# Side-chain swaps in a minibinder against a PTS EIIA domain

The target is a PTS EIIA type-1 domain-containing protein from Bacillota.

Target sequence: MSIFKKFIDKIQDEKKENGDIFAPMDGMVISLKEIEDGVFSEGMLGKGCGMKPSLGEVYAPFDGEVMLITPTKHAIALKNKEGIELLIHVGIDTVKMNGKGFQPLVKEGERVRCGQPIMTFSISEIEEAGYATTTAIIVTNSEKFPNEFVLIKGKRKRQENIMHIS

Starting minibinder sequence: MIEEIKNKEFKVAIPKFRAEGGKYLVYVRDLDNNWYLIELTDKQIRFLRDKYGFSQEGKFLLKDVLKVQ

Computed backbone of the complex, before any changes:
């Protein structure tokens, strides 16, 4: 094992603490309530946040496994080694686009590393179809993590910490 | 259609919320990995959440959800 690879692995491990969730896109992190959709915003699916993307790219928010990709390609769910199940739902009502403007880069069952590209989407096509690009980022099993929930709002880039749950 | 699948077990529900007429569109997946897009009422989706949750590892019998009125 080269010293260089060991050093890189150590840096990556120190960035990833148990329960940390990193920005899956560049953009503005908003509170769950600020999604204002009436369902995500009311916490029906679990704790989480929203994000207003500045780029049409989605990245893995932690090391883990792709659990599902909807047939309409607008949502992807991932699970990490701590058992955190995270749903990334791009846009509001974008299921009605029937996959137009979305391109998954990974398959169900694929292992991913934090920061790996997992989907692209077209901001212009979503907005031209009349939908918001506001993205929901939800811990769908958040009841299993009752001890702490921390959100870092504001401008974030991919791989920057945005949430911690435990 | 619904009558034909109501006795099936489903796993992985990805709710898409905000449906016309106060209904909710929900993606469900049977044990053979076939996808279905179904409409549920507010009471039905809340029952699904409260009894089964939205974990991708959970599963539920559709008729149990549909009989909630």
């Amino acid at each position: 094992m080269s010293i260089f690879k060991k050093f890189i692995d150590k840096i990556q491990d120190e960035k990833k603490e148990n329960g940390d969730i990193f920005a899956p896109m560049d953009g503005m992190v908003i509170s769950l309530k600020e999604i204002e959709d009436g369902v995500f915003s009311e916490g029906m699916l679990g704790k989480g946040c929203g994000m207003k993307p500045s780029l049409g790219e989605v990245y893995a928010p932690f090391d883990g496994e792709v659990m599902l990709i909807t047939p309409t390609k607008h949502a992807i769910a991932l699970k990490n080694k701590e058992g955190i199940e995270l749903l990334i739902h791009v846009g509001i009502d974008t299921v009605k686009m029937n996959g137009k403007g979305f391109q998954p880069l990974v398959k169900e069952g694929e292992r991913v590393r934090c920061g790996q590209p997992i989907m692209t989407f077209s901001i212009s096509e979503i907005e031209e179809a009349g939908y918001a690009t506001t993205t929901a980022i939800i811990v769908t099993n958040s009841e299993k993590f009752p001890n702490e929930f921390v959100l870092i709002k504001g401008k974030r880039k991919r791989q920057e910490n945005i949430m911690h749950i435990s | 259609m619904i009558e034909e699948i109501k006795n099936k077990e489903f796993k992985v529900a990805i709710p898409k919320f905000r449906a016309e007429g106060g209904k909710y569109l929900v993606y469900v997946r049977d044990l053979d990995n076939n996808w279905y897009l179904i409409e549920l009422t507010d009471k039905q989706i809340r029952f699904l959440r409260d009894k089964y949750g939205f974990s991708q590892e959970g599963k539920f019998l559709l008729k149990d959800v549909l009989k909630v009125q």

The structures and binding effects described here, however plausible, are computed rather than measured.

## Arginine in place of Trp35

Trp35, on the binder's third strand, rests against the target's Pro71. What happens with arginine there?

Predicted affinity decreases, so the starting design remains the current lead. The candidate has no reliable bound model. Probably a flat aromatic ring suits the nonpolar face of proline better than a flexible, charged chain does.

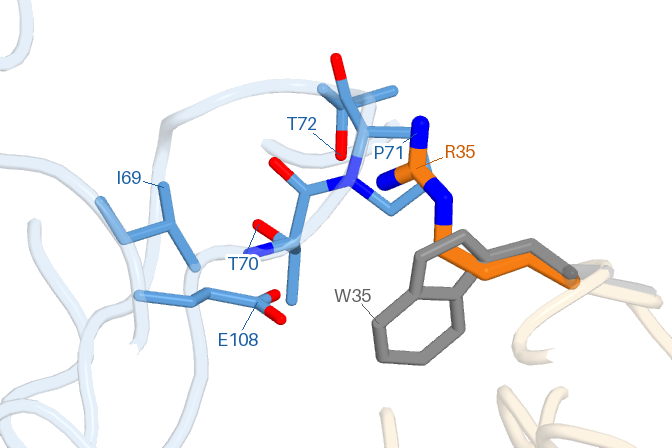
Arginine (orange) in place of Trp35 (gray), overlaid on the earlier pose, with target Thr70, Pro71 and Glu108 in blue. Throughout, dashed lines are the polar contacts of just the one model drawn; the discussion ignores those that don't recur across predictions.

## Alanine in place of Arg18

On the binder's first strand, Arg18 lies against target Asp93 and forms a salt bridge with it. What does trimming it to alanine do?

Predicted affinity increases, and this candidate becomes the current lead. Ala18 only grazes target Asp93 and Lys96. The contacts do not explain the gain, though the bridge may not have repaid the cost of holding a long, positive side chain near that lysine.

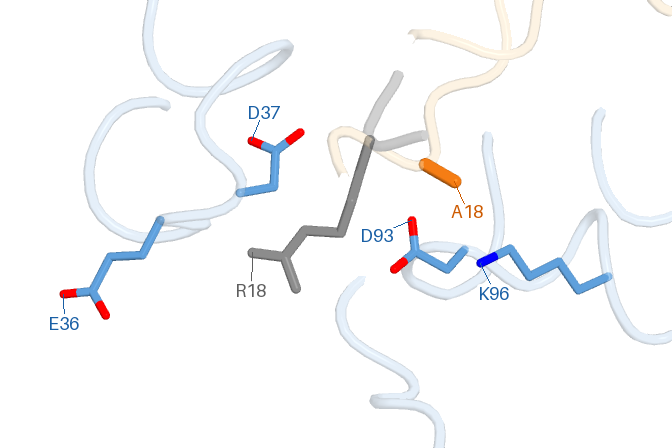
Alanine in place of Arg18, with target Asp93 and Lys96.

## Aspartate in place of Glu57

The binder's loop residue Glu57 pairs with target Lys79 while sitting near the like-charged target Glu85. How does the shorter aspartate compare?

The swap is predicted to be harmless but no improvement, and is not kept. Asp57 has the same charged neighbors, and binder Gln56 settles against target Glu85. Charge seems to count for more than reach here.

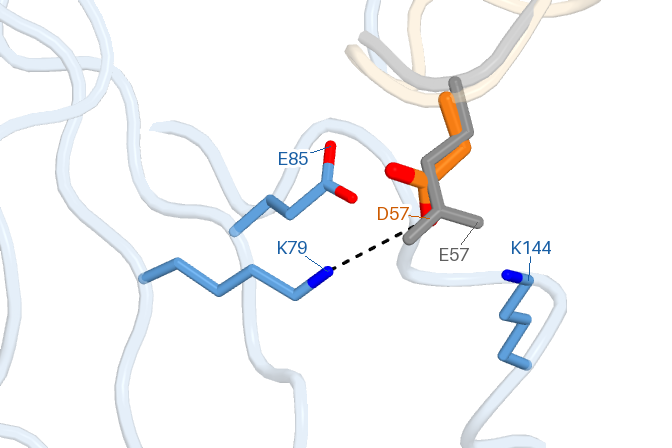
Aspartate in place of Glu57, with target Lys79 and Glu85.

## Leucine in place of Phe54

Phe54, in the same binder loop, touches target Leu45. What follows when leucine replaces the ring?

Predicted affinity decreases, and the current lead stands. Leu54 still meets Leu45, and binder Arg49 gains a hydrogen bond to the backbone of target Met44. The smaller side chain may cover this nonpolar patch less completely.

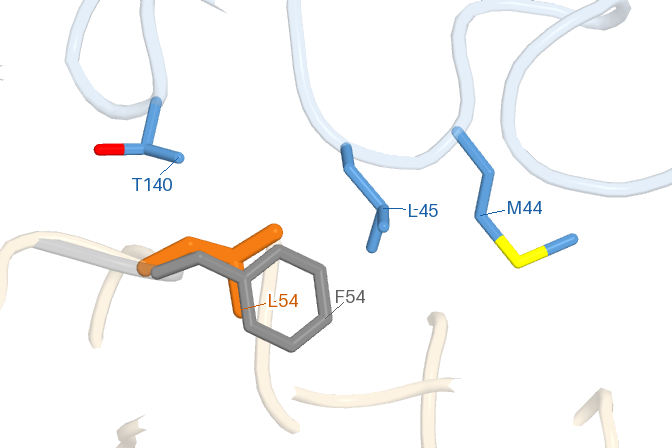
Leucine in place of Phe54, with target Met44 and Leu45.

## Arginine in place of Glu57

Binder Glu57 is attracted by target Lys79 and repelled by target Glu85. What if arginine reverses its charge?

This is predicted to be harmful, so Glu57 stays. No dependable pose emerges. Since aspartate is tolerated, pairing with Lys79 plausibly matters more than relieving the repulsion from Glu85.

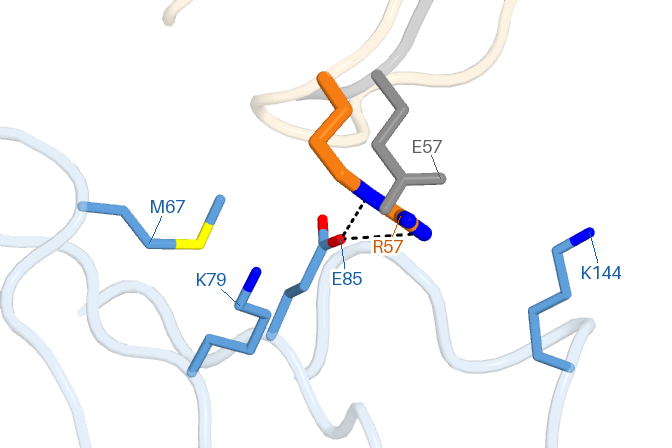
Arginine in place of Glu57, with target Lys79, Glu85 and Lys144.

## Isoleucine in place of Phe17

In the current lead, first-strand Phe17 nestles against target Val39, Phe40 and Leu45. How does isoleucine fare there?

Predicted affinity is about unchanged, and the swap is set aside. Ile17 contacts target Ile92 and Asp93 instead, which suggests that the ring's contacts are replaceable.

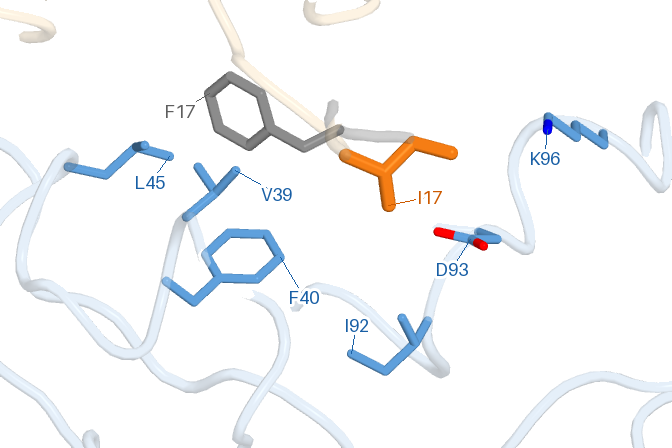
Isoleucine in place of Phe17, with target Val39, Phe40, Leu45, Ile92 and Asp93.

## Tyrosine in place of Phe17

Tyrosine adds a hydroxyl to binder Phe17, whose ring meets target Val39, Phe40 and Leu45. What is the effect?

Predicted affinity decreases sharply, leaving the current lead in place. The candidate cannot be placed on the target with confidence. One possibility is that the rigid ring pushes its hydroxyl into nonpolar surroundings with no room or hydrogen-bond partner.

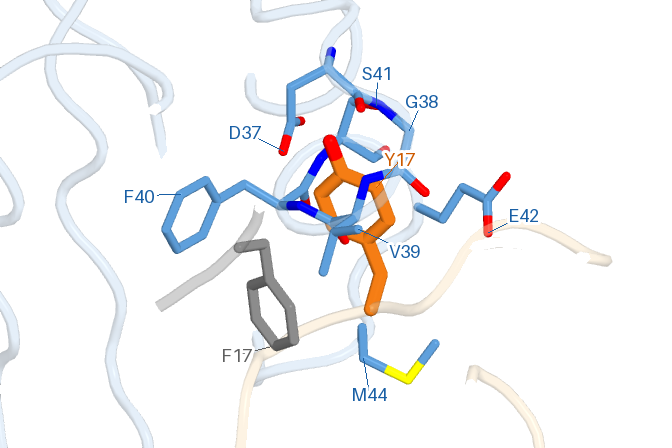
Tyrosine in place of Phe17, overlaid on the earlier pose, with target Val39, Phe40 and Met44.

## Leucine in place of Phe17, asparagine in place of Arg29

Binder Phe17 touches target Val39, Phe40 and Leu45, while Arg29, on the binder's second strand, forms a salt bridge with target Glu108. What do leucine and asparagine do together?

The pair is predicted to be harmful and is dropped. The binding geometry is uncertain. Isoleucine's tolerance at 17 makes the loss of the bridge a suspect, but neither swap is tested alone.

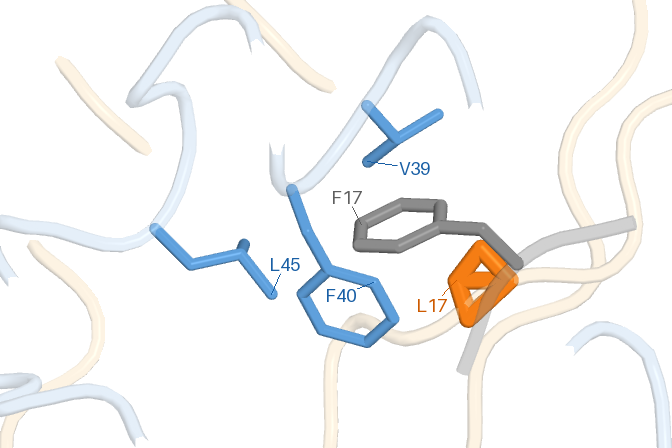
Leucine in place of Phe17, with target Val39, Phe40 and Leu45.

## Tyrosine in place of Arg29, lysine in place of Ser55

Binder Arg29 pairs with target Glu108, and Ser55 in the binder's loop hydrogen-bonds to target Glu85. How does a candidate with tyrosine and lysine at these sites compare?

Predicted affinity decreases greatly, and neither swap is kept. There is no trustworthy pose to inspect. Disturbing both polar links may be responsible, though their shares cannot be separated.

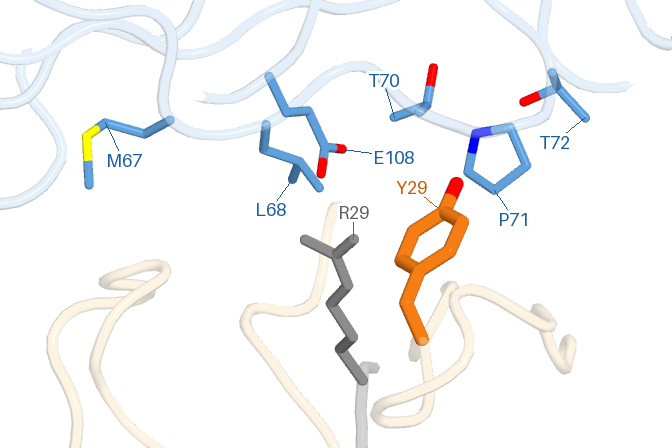
Tyrosine in place of Arg29, with target Pro71 and Glu108.

## Arginine in place of Lys16

The current lead's Lys16, on the first strand, lies against target His74, His89 and Val95. What changes with arginine?

The swap is predicted to be neutral and is not adopted. Arg16 touches His74 and Val95 but not His89. Binder Gln56 gains contact with target Glu85, while binder Phe17 leaves target Leu45. One long, positive side chain apparently serves about as well as another.

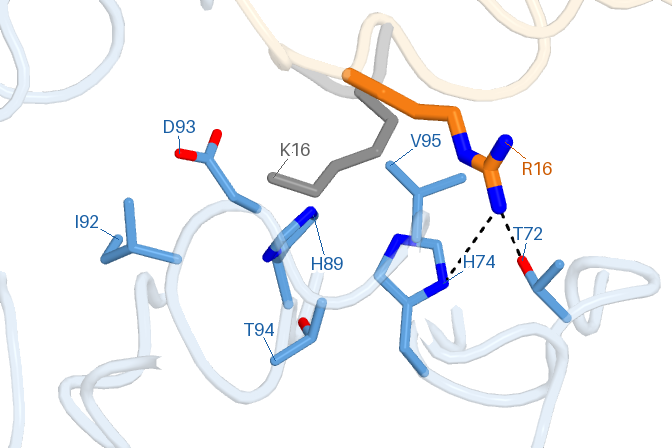
Arginine in place of Lys16, with target His74, His89 and Val95.

## Arginine in place of Ile45

Ile45, on the binder's first helix, leans on target Met44. What does arginine do in that spot?

It is predicted to be very harmful, so Ile45 remains. The model finds no convincing arrangement. A likely cause is the cost of stripping water from a charged group to press it against methionine.

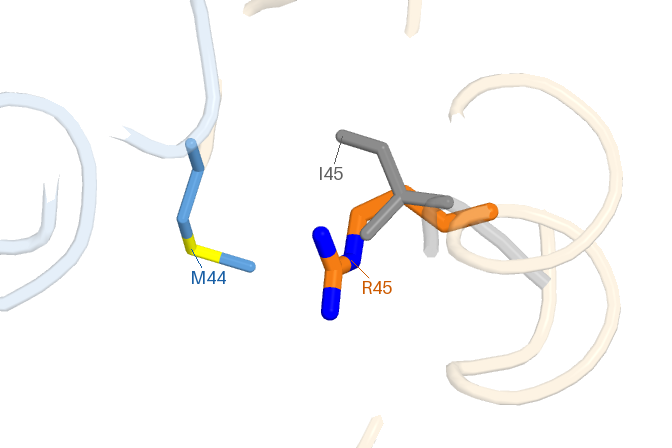
Arginine in place of Ile45, with target Met44.

## Threonine in place of Lys16

Binder Lys16 contacts target His74, His89 and Val95. How does threonine, short and uncharged, compare?

Predicted affinity increases greatly, making this the current lead. Thr16 hydrogen-bonds to both histidines and still touches Val95. Binder Val12 now reaches target Leu68, and binder Phe17 moves from target Val39 and Leu45 to Asp93 and Lys96. Threonine seems well matched to the site, offering a hydroxyl to the histidines and a methyl group to the valine without burying a charge.

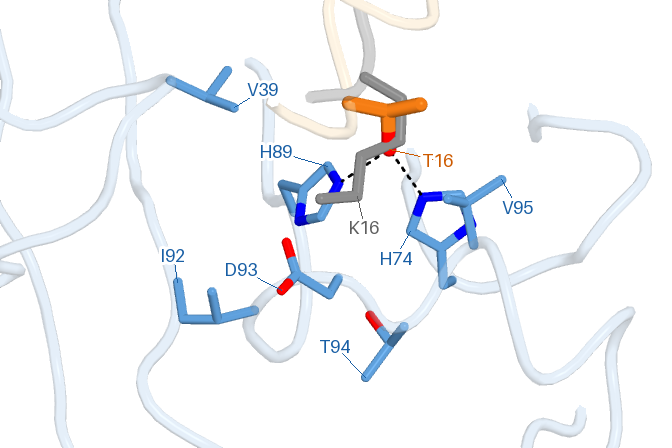
Threonine in place of Lys16, with target His74, His89 and Val95.

## Tyrosine in place of Asp42

Asp42, on the binder's first helix, makes no lasting contact with the target. What comes of putting tyrosine there?

Predicted affinity decreases, and the swap is discarded. Tyr42 reaches target Val39 and Met44. Binder Phe17 shifts to target Phe40, while binder Ala18 leaves target Gly38 for Asp93 and Lys96. These contacts give no clear reason for the loss.

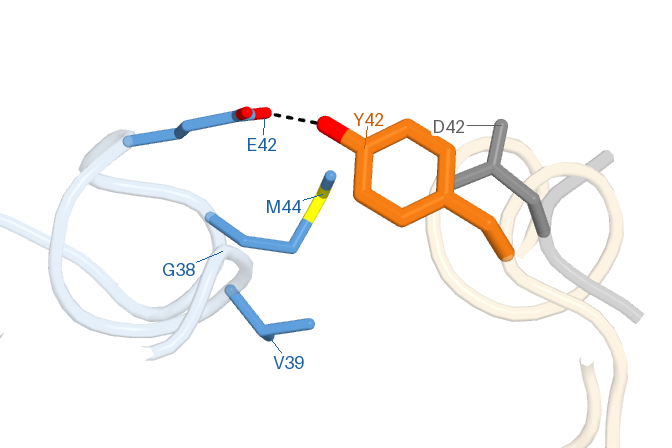
Tyrosine in place of Asp42, with target Val39, Glu42 and Met44.

## Proline in place of Leu25, phenylalanine in place of Tyr27

On the binder's second strand, Leu25 has no consistent target partner, whereas Tyr27 lies against target Thr70, Pro71 and Val95 and hydrogen-bonds to Thr72. What happens with proline and phenylalanine?

Together they are predicted to be very harmful, and the current lead holds. Pro25 stays off the target, and Phe27 keeps the ring contacts without the hydrogen bond. Binder Thr16 also loses its bonds to both histidines. Proline may distort the strand, and the missing hydroxyl may matter, but the effects are not isolated.

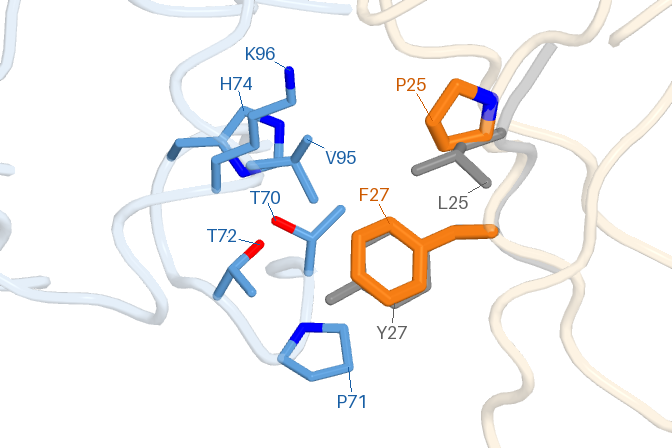
Proline in place of Leu25 and phenylalanine in place of Tyr27, with target Pro71, Thr72 and Val95.

## Glycine in place of Phe17, lysine in place of Asp42

Binder Phe17 now rests on target Asp93 and Lys96, and binder Asp42 still lacks a steady partner. How do glycine and lysine fare in combination?

Predicted affinity increases, and both swaps enter the current lead. Lys42 forms a salt bridge with target Glu42, hydrogen-bonds to the backbone of target Gly38 and touches target Met44. Gly17 hardly meets the target, but the backbone of binder Ala18 now bonds to target Asp93 and Lys96. The new charge pair, a closer approach of the strand, or both could explain the gain.

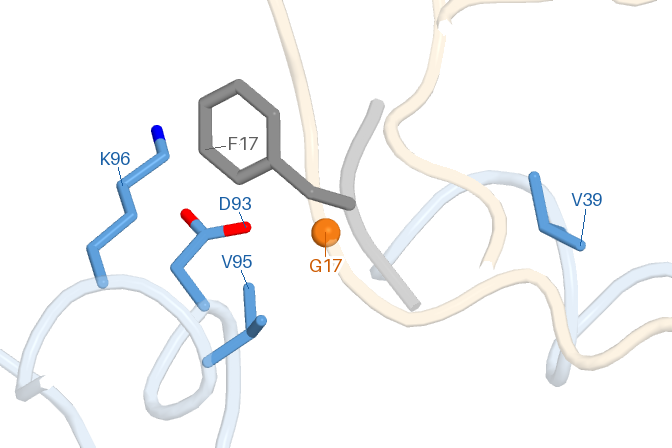
Glycine in place of Phe17, with target Asp93, Val95 and Lys96.

## Tyrosine in place of Pro15

Pro15, on the binder's first strand, contacts target Val39 and Leu45. What does the larger tyrosine do?

Predicted affinity holds roughly steady, so proline stays. Tyr15 keeps those contacts, adds target Phe40 and hydrogen-bonds to target Asp37, while binder Arg46 loses target Met44. Gains and losses may cancel.

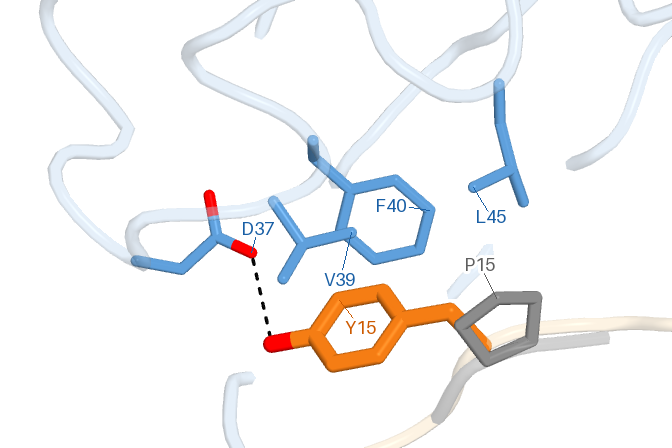
Tyrosine in place of Pro15, with target Asp37, Val39, Phe40 and Leu45.

## Asparagine in place of Ser55

Binder Ser55 hydrogen-bonds to target Glu85. What is the result of using asparagine?

The swap is predicted to be harmful and is left out. Asn55 only brushes target Glu85, Thr140, Asn141 and Glu143. Binder Gln56 loses target Ala77, and binder Glu57 loses its bridge to target Lys79. The longer amide probably unsettles the loop's fit.

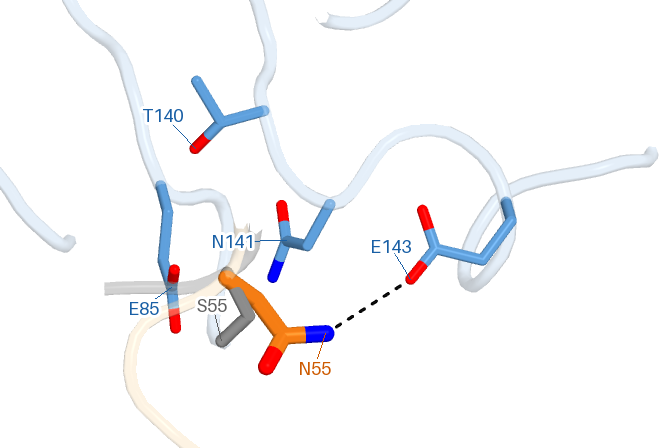
Asparagine in place of Ser55, with target Glu85, Thr140, Asn141 and Glu143.

## Valine in place of Phe54

In the current lead, Phe54 covers target Met44 and Leu45. How does valine compare?

Predicted affinity decreases, and Phe54 is retained. Val54 touches target Leu45 and Thr140 but misses Met44. The binder's helix gains polar links to target Glu42 and Met44, yet binder Ser55 loses its bond to target Glu85. As with leucine, a smaller nonpolar group seems an incomplete substitute for the ring.

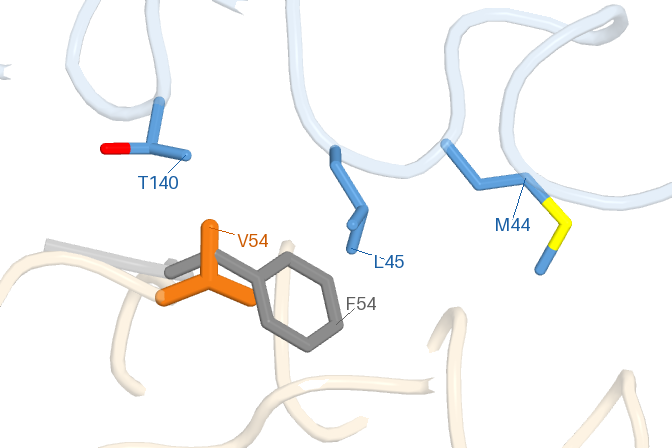
Valine in place of Phe54, with target Met44, Leu45 and Thr140.

## Lysine in place of Pro15, threonine in place of Phe54

Binder Pro15 touches target Val39 and Leu45, and binder Phe54 touches target Met44 and Leu45. What follows when they become lysine and threonine?

The combination is predicted to be neutral, and the current lead is unchanged. Lys15 forms a salt bridge with target Asp37 and lies against Val39 and Phe40. Thr54 keeps Leu45, and both it and binder Ser55 hydrogen-bond to the backbone of target Thr140. These polar links may offset the lost ring, though neither swap can be judged separately.

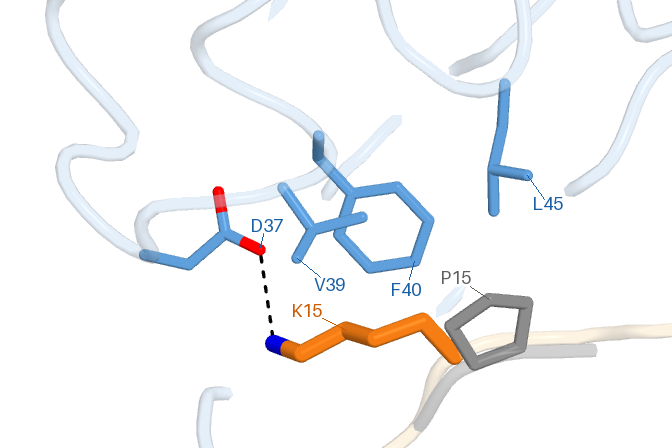
Lysine in place of Pro15, with target Asp37, Val39 and Phe40.

## The resulting design and the target's preferences

The best design overall carries threonine in place of Lys16, glycine in place of Phe17, alanine in place of Arg18 and lysine in place of Asp42. Its predicted affinity is far above that of the start, and its interface is modelled with confidence.

Final sequence: MIEEIKNKEFKVAIPTGAAEGGKYLVYVRDLDNNWYLIELTKKQIRFLRDKYGFSQEGKFLLKDVLKVQ

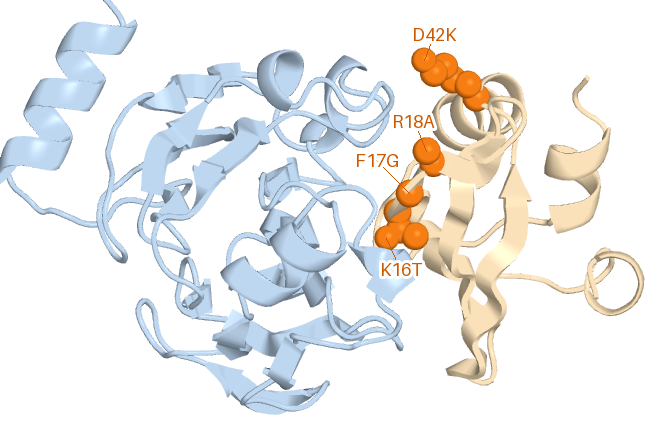
The final complex, with the target pale blue, the binder pale orange and side chains that differ from the start as orange spheres.

On the binder's first strand, the predictions favor small residues: threonine at 16 to hydrogen-bond with target His74 and His89, and alanine at 18, whose backbone meets target Asp93 and Lys96. Glycine at 17 is favored jointly with lysine at 42, which pairs with target Glu42. Position 15 appears permissive.

The target's nonpolar patches are predicted to prefer nonpolar cover, with binder Trp35 on target Pro71, binder Ile45 on target Met44, and binder Phe54 across target Met44 and Leu45. Around them, the models favor serine at 55 for target Glu85 and an acid at 57 for target Lys79. Binder Tyr27 and Arg29, which engage target Thr72 and Glu108, also seem worth keeping, although that evidence comes from paired swaps.

The predictions argue against arginine at binder positions 35, 45 or 57, tyrosine at 17 or 42, asparagine at 55, a smaller aliphatic residue at 54 and, more tentatively, proline at 25. They reward chemistry that suits each site more consistently than they reward added contacts.